Substitutions in a minibinder against a PadR-family regulator

A helical tyrosine, with arginines and lysines nearby, marked the binding site on this target, a PadR-family transcriptional regulator from Saccharomonospora viridis. All structures and binding changes here came from computational prediction, and none was measured.

Target sequence: METSQLLKGVLDLAVLAVLRHEDGYGYDVVRRLRKAGLDEVGDASVYGTLRRLYKAGLLTTYVVASEEGPHRKYYSLNELGRARFVESAKTWRGFAATMERLLGEEL

Starting binder, 92 residues: GRRRVLRLLRRLLRELRRTGDPHEAFFRLFDIIDEEAPISVINELLEMFGIDMELDEDDVSEEEYDEALDEIAANVNTAEDFIEAMIEAAER

The predicted pose of the binder on its target:
């Protein structure tokens, strides 16, 4: 099983985690995921995830006008998005603990 | 319709090639998809990428639509490739 296949199950959580720390536009989110070690995530998938989370009502957006560069659409985690992060993180931690027990830790 | 989405996609592709800013292009691309792309264009993309899924134009849920876009997005690497695939789908 490829790392990219594992990511499909958790990309929503990863994006929420990035935005929970600090608002960002799409390029920021991609960079922060890769800096955290998720190098195999595709750019299109990250932007599609942001779109889906926004349409689900978990994010708000705003445009930052810049005198020096392009206007950027920033994503911010709203109250519902923060609640979704907490619940999803709890689910992930339970799943991860179960997997660690099944694997036996001798890897 | 298809003519309007084609015009918007072609303009976006020209802008991307001129500026070299794929991240702005992705943002605009998904707005165009959500606002302008007929379900038939999404179904063409699904077929082009060999994804075993077909949306019913008369009865598609938001969840089904979002799943289709997620699968399409997993099959392209760059903004340019995604825009070009959309153009091809809209032309079919």
């Amino acid at each position: 099983m490829e790392t990219s296949q594992l990511l499909k199950g958790v990309l929503d959580l990863a994006v929420l985690a990035v935005l929970r720390h600090e608002d960002g536009y799409g390029y920021d989110v991609v960079r922060r995921l890769r800096k955290a070690g998720l190098d195999e995530v595709g750019d299109a998938s990250v932007y599609g995830t942001l779109r889906r989370l926004y349409k689900a009502g978990l994010l708000t957006t705003y445009v930052v006008a810049s005198e020096e560069g392009p206007h950027r659409k920033y994503y911010s985690l709203n109250e519902l998005g923060r609640a979704r992060f907490v619940e999803s993180a709890k689910t992930w931690r339970g799943f991860a603990a179960t997997m660690e027990r099944l694997l036996g830790e001798e890897l | 319709g298809r003519r309007r989405v084609l015009r918007l996609l072609r303009r976006l592709l020209r802008e991307l090639r001129r500026t070299g800013d794929p991240h702005e292009a992705f943002f605009r691309l998904f707005d165009i998809i959500d606002e302008e792309a007929p379900i038939s264009v999404i179904n063409e993309l699904l077929e082009m990428f060999g994804i075993d899924m077909e949306l019913d134009e008369d009865d598609v849920s938001e969840e089904e639509y979002d799943e289709a876009l997620d699968e399409i997005a997993a099959n392209v690497n760059t903004a340019e490739d995604f825009i070009e695939a959309m153009i091809e789908a809209a032309e079919r």

That tyrosine was the target's Tyr47, which the binder met with its second helix while its fourth lay against the target's Ala44, Arg51 and Arg52. Each mutant was built on the best design so far and compared with it. Substitutions always refer to the binder.

1. E62Y replaced a fourth-helix glutamate that grazed the target's Lys55. The complex was predicted to be about as stable as the starting one, which stayed in place. The tyrosine found no steady contact, and in a shifted pose the binder's Asp34 paired with Lys55, so neither side chain at position 62 seemed to matter much.

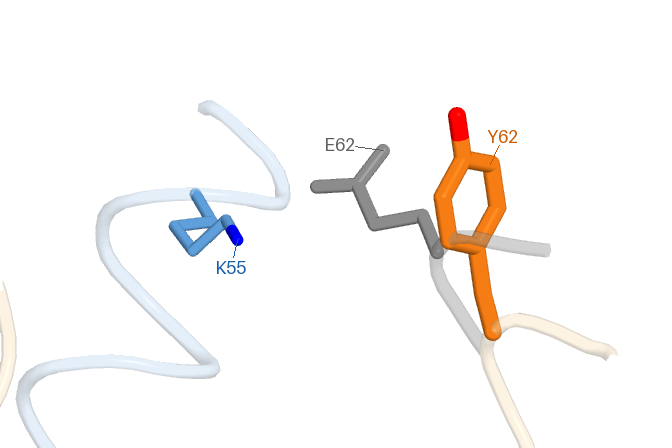
E62Y beside Lys55, with the old side chain gray, the new one orange and target residues blue. Dashes in these pictures mark polar contacts in a single prediction; the description keeps to bonds found in a majority of the models.

2. Y65W enlarged a fourth-helix aromatic that only brushed the target's Arg51 and Lys55. The predicted effect on binding was neutral, and the mutant was set aside. Tryptophan brushed the same pair just as lightly, suggesting that extra ring surface had little to rest on.

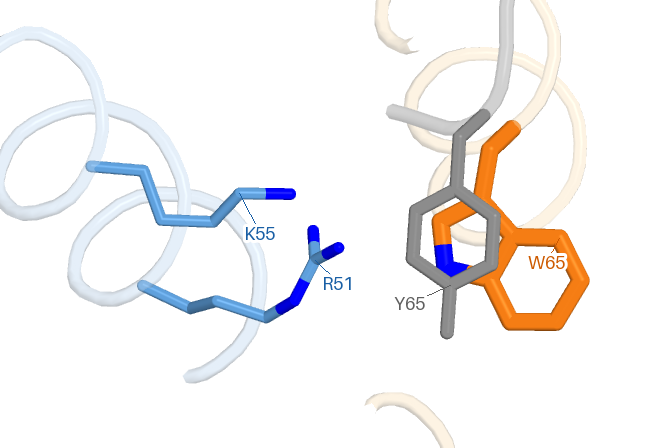
Y65W with the target's Arg51 and Lys55.

3. F26I changed a second-helix phenylalanine that lay against the target's Asp43 and Ala44. I read the prediction as a loss for binding, and the phenylalanine stayed. No reliable pose emerged, so I could only guess that branched isoleucine was a poor stand-in for a flat ring.

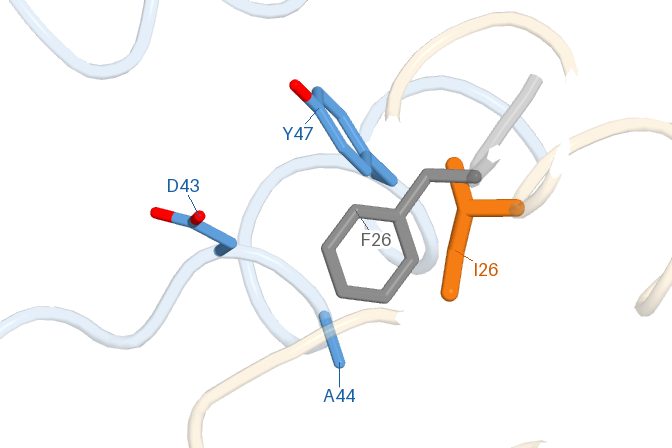
F26I with the target's Asp43, Ala44 and Tyr47.

4. F27S swapped out the next phenylalanine, which had no steady contact with the target. The computed consequence was greatly strengthened binding, making this the best design so far. Serine hydrogen-bonded to Lys73 on a target strand. Probably a polar group suited that charged neighbor much better than a hydrophobic ring with no partner.

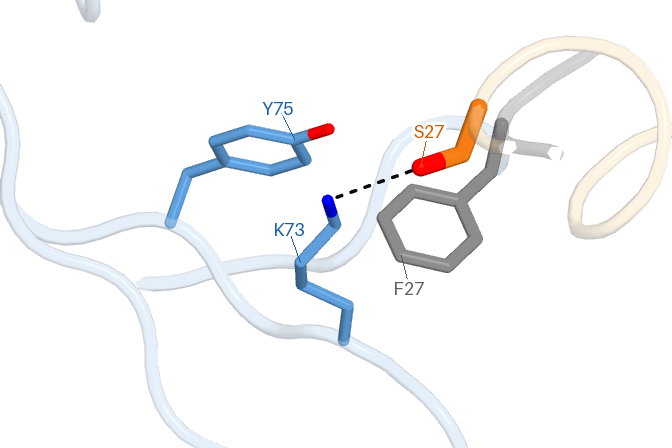
F27S with the target's Lys73 and Tyr75.

5. F30S+D70W altered both helices. The binder's Phe30 had rested on the target's Tyr47, Gly48 and Arg51, and its Asp70 had formed a salt bridge with the target's Arg52. Predicted binding fell sharply, and the pair was dropped. Serine barely reached Arg51, while tryptophan settled against the target's Lys8, Leu11 and Ser45. That new packing apparently could not repay the lost ring and salt bridge, though the blame could not be divided.

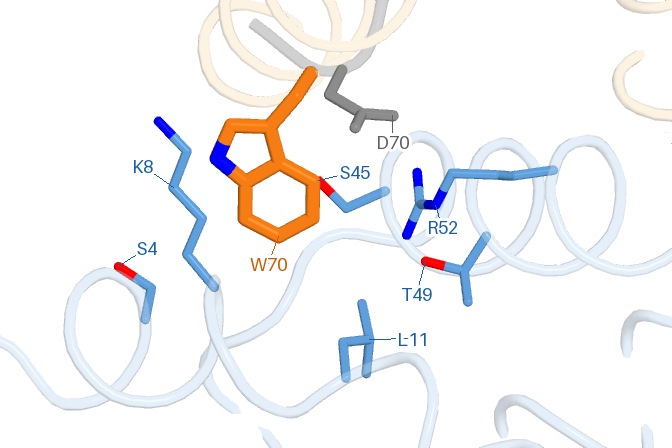
D70W with target residues including Lys8, Leu11, Ser45 and Arg52.

6. H23D replaced a histidine early in the second helix that touched the target's Tyr27 and hydrogen-bonded to its Tyr47. The modelled complex seemed more tightly bound, and H23D was carried forward alongside F27S. Aspartate kept the Tyr47 bond, lay against the target's Tyr25, formed a salt bridge with its Arg72 and hydrogen-bonded to the backbone of its Gly26 and Tyr27. A short carboxylate likely fitted well, since it could accept several hydrogen bonds while meeting a positive charge.

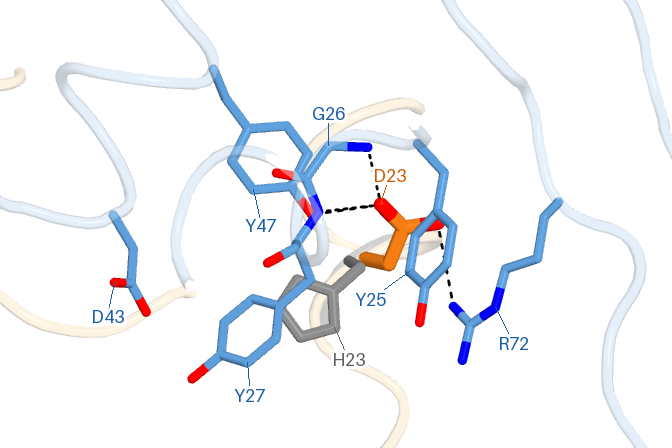
H23D with the target's Tyr25, Gly26, Tyr27, Tyr47 and Arg72.

7. E62M removed a glutamate that by now formed a salt bridge with the target's Lys55. The predicted complex appeared as stable as the best design so far, which was retained. Methionine made no lasting contact, so the bridge was probably worth little, as is common for exposed ion pairs.

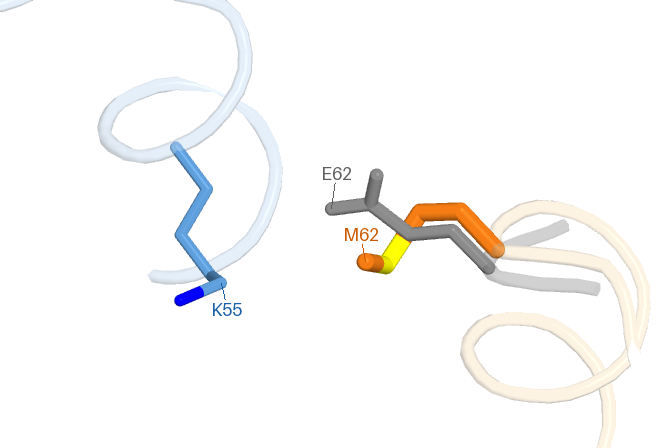
E62M with the target's Lys55.

8. F30W+L69E changed the ring resting on the target's Tyr47, Gly48 and Arg51, plus a fourth-helix leucine that skimmed Arg51. The computed effect was unfavorable for binding, and neither was kept. Tryptophan held the same partners, glutamate found none, and the binder's residues 21 to 23 lost some packing. Either a bulkier ring or a charge replacing leucine could have disturbed the fit.

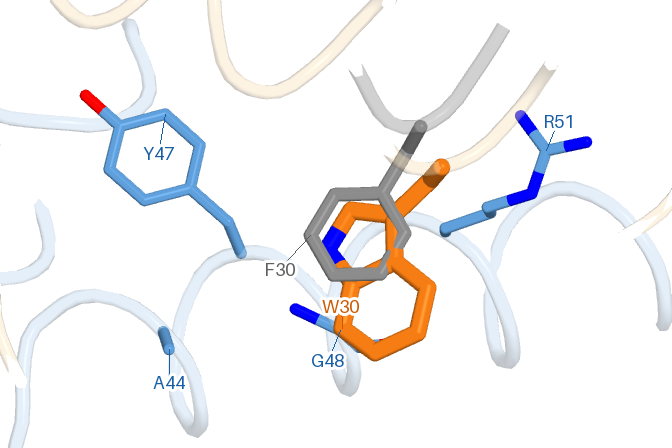
F30W with the target's Ala44, Tyr47, Gly48 and Arg51.

9. D23T replaced the aspartate linked to the target's Tyr25, Gly26, Tyr27, Tyr47 and Arg72. As I saw the model's answer, this was a loss for binding, so aspartate remained. Threonine still touched Tyr25, and a backbone hydrogen bond tied it to Tyr47, but the salt bridge and the bonds to Gly26 and Tyr27 vanished. A neutral hydroxyl apparently could not do the carboxylate's work.

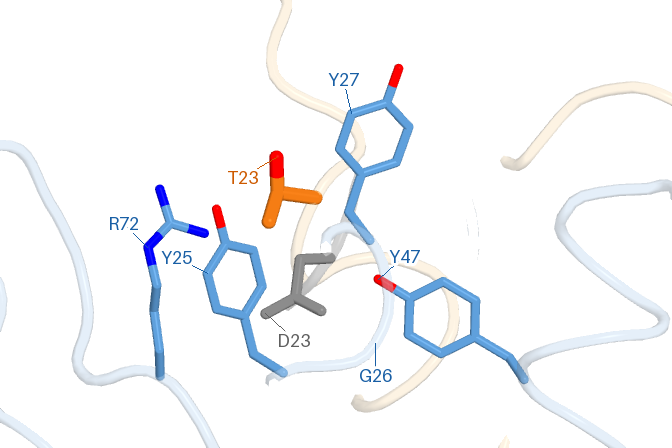
D23T with the target's Tyr25, Gly26, Tyr27, Tyr47 and Arg72.

10. D21E lengthened a loop aspartate that touched the target's Pro70 and paired with its Arg72. The expected consequence was preserved binding, and the substitution was not adopted. Glutamate kept both contacts, although the binder's Pro22 and Asp23 lost some of theirs. The loop seemed to accommodate an acid of either length.

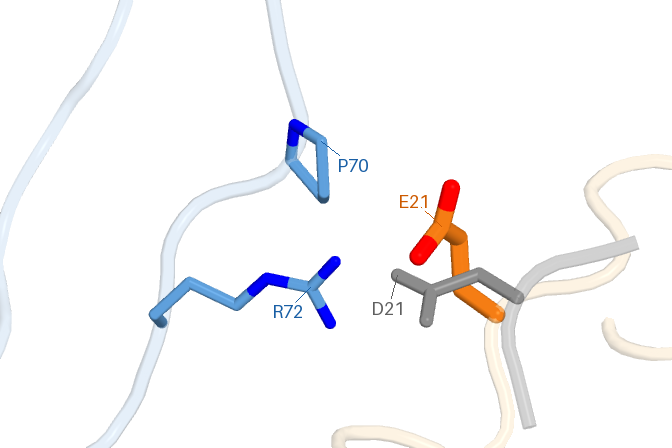
D21E with the target's Pro70 and Arg72.

11. D23L+L69W put hydrophobic side chains in place of the aspartate bonded to the target's Gly26, Tyr27, Tyr47 and Arg72, and of the leucine skimming its Arg51. Modelled binding went far down, and the mutant was discarded. It had no trustworthy pose. Losing the aspartate's polar network was a plausible cause, but the tryptophan may have contributed.

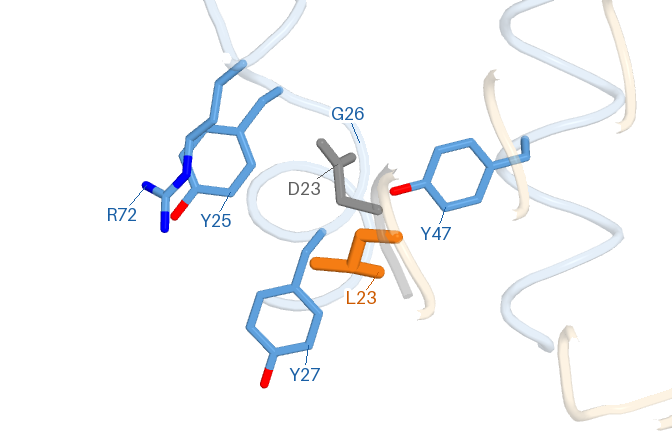
D23L with the target's Tyr25, Gly26, Tyr27, Tyr47 and Arg72.

12. L69F changed only that leucine at the edge of the target's Arg51. The complex seemed just as tightly bound in the prediction, so leucine stayed. Phenylalanine did pack against Arg51, but the binder's Asp23 lost several contacts, which may have cancelled any benefit.

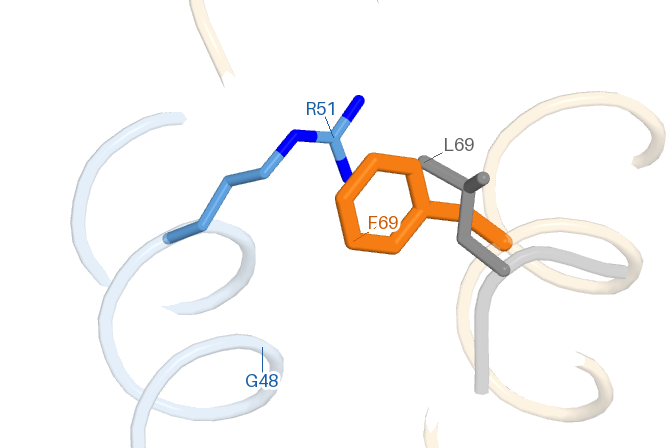
L69F with the target's Gly48 and Arg51.

13. E62D shortened the glutamate paired with the target's Lys55. The computed complex appeared about as stable as the best design so far, and nothing was carried forward. Aspartate lost touch with the lysine, again suggesting that this bridge was dispensable.

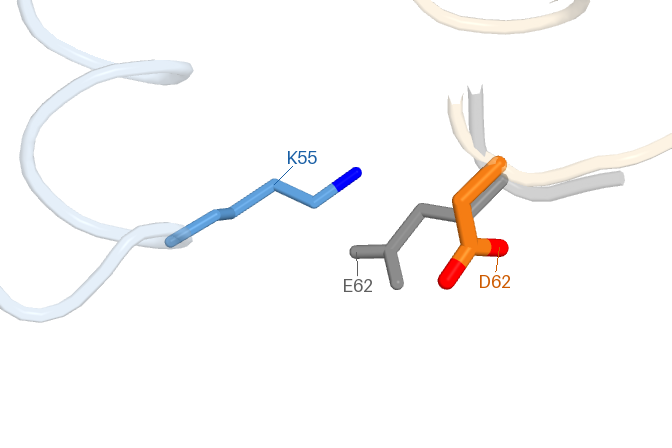
E62D with the target's Lys55.

14. F26Y added a hydroxyl to the ring lying on the target's Asp43, Ala44 and Tyr47. The modelled effect was neutral for binding, and phenylalanine was retained. Tyrosine kept all three partners. Taken with the isoleucine mutant, this suggested that the aromatic ring was what counted.

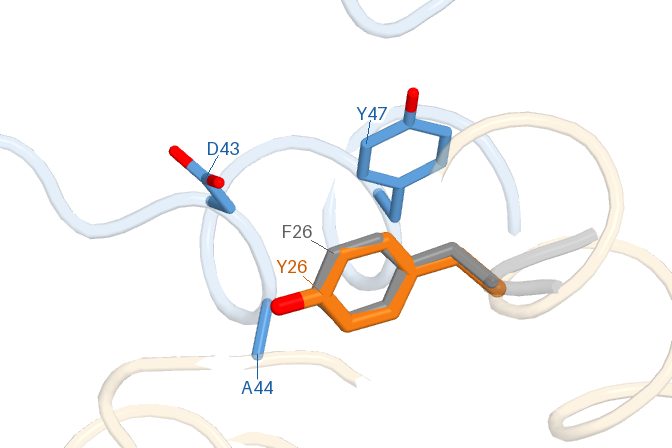
F26Y with the target's Asp43, Ala44 and Tyr47.

15. A74V enlarged a fourth-helix alanine in marginal contact with the target's Ser45. To my eye the prediction was a non-event for binding, and alanine stayed. Valine came no closer to real packing, so its added bulk probably went unused.

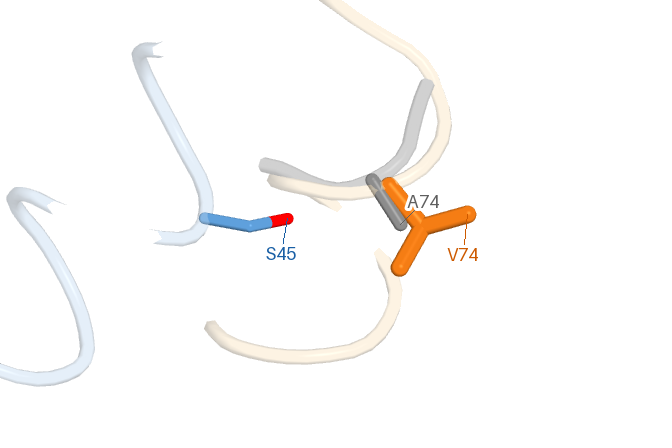
A74V with the target's Ser45.

16. F82I replaced a fifth-helix phenylalanine that reached the target's Ala44. The predicted consequence was weakened binding, and the mutant was dropped. Isoleucine had no steady contact with the target, presumably because it was too short to cover that small hydrophobic patch.

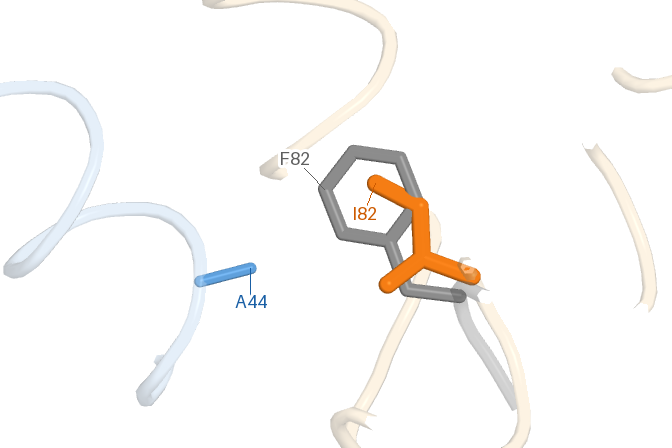
F82I with the target's Ala44.

17. D23Y put a ring where aspartate had bonded to the target's Gly26, Tyr27, Tyr47 and Arg72. Computed binding went down, and aspartate again stayed. Tyrosine leaned on the target's Tyr27 and Tyr47 but made no hydrogen bond or salt bridge. Aromatic packing seemed a poor trade for those polar links.

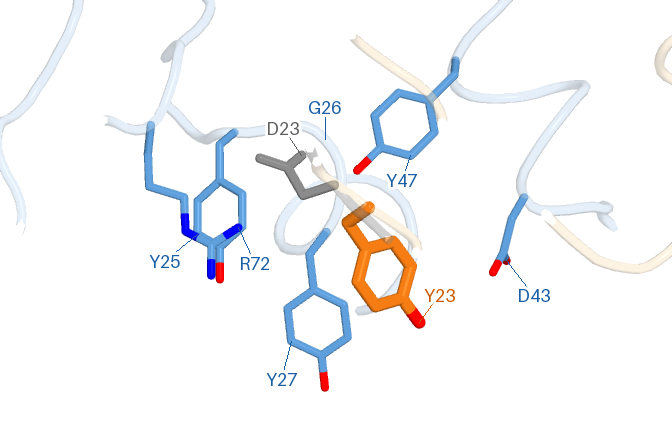
D23Y with the target's Tyr25, Gly26, Tyr27, Tyr47 and Arg72.

18. E24Q+S27E changed two second-helix residues: a glutamate that grazed the target's Arg72, and the serine, which by then only brushed the target's Tyr47 and Tyr75. The predicted complex seemed more tightly bound, and both were kept. Glutamine hydrogen-bonded to the backbone of the target's His71. The new glutamate packed against Tyr47, Lys73 and Tyr75, with a salt bridge to Lys73 and a hydrogen bond to Tyr75. Its reach and charge plausibly helped, but neither substitution was tested alone.

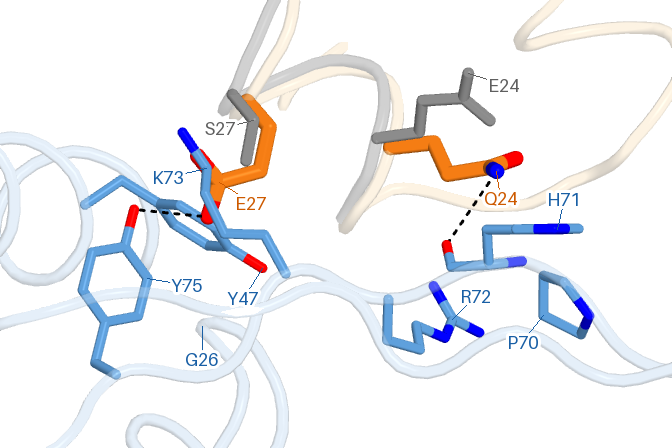
E24Q+S27E with target residues including Tyr47, His71, Lys73 and Tyr75.

That last mutant was the best overall, differing from the start by H23D+E24Q+F27E. It had a confidently modelled interface and was predicted to bind far better than the starting design.

Final binder: GRRRVLRLLRRLLRELRRTGDPDQAFERLFDIIDEEAPISVINELLEMFGIDMELDEDDVSEEEYDEALDEIAANVNTAEDFIEAMIEAAER

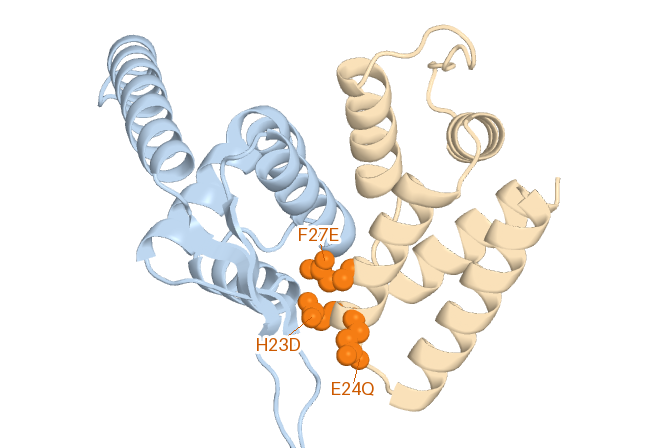
The final complex, target pale blue and binder pale orange, with side chains that differ from the start as orange spheres.

For this target, the predictions favored polar side chains early in the binder's second helix. Position 23 did best with aspartate, facing the target's Arg72, Tyr47 and the backbone of Gly26 and Tyr27. Position 27 needed a polar partner for the target's Lys73, and glutamate there, together with glutamine at 24, did best. Either acid served at 21.

The models also favored rings over the target's helix around Ala44 and Tyr47: phenylalanine or tyrosine at binder position 26, phenylalanine at 82, and probably phenylalanine at 30, which was only changed in pairs. The binder's Asp34, Asp66 and Asp70 met the target's Arg51, Arg52 and Lys55, though none was tested singly. Single substitutions at binder positions 62, 65, 69 and 74 made little difference. The predictions argued against uncharged residues at 23, phenylalanine at 27, and isoleucine in place of the rings at 26 and 82.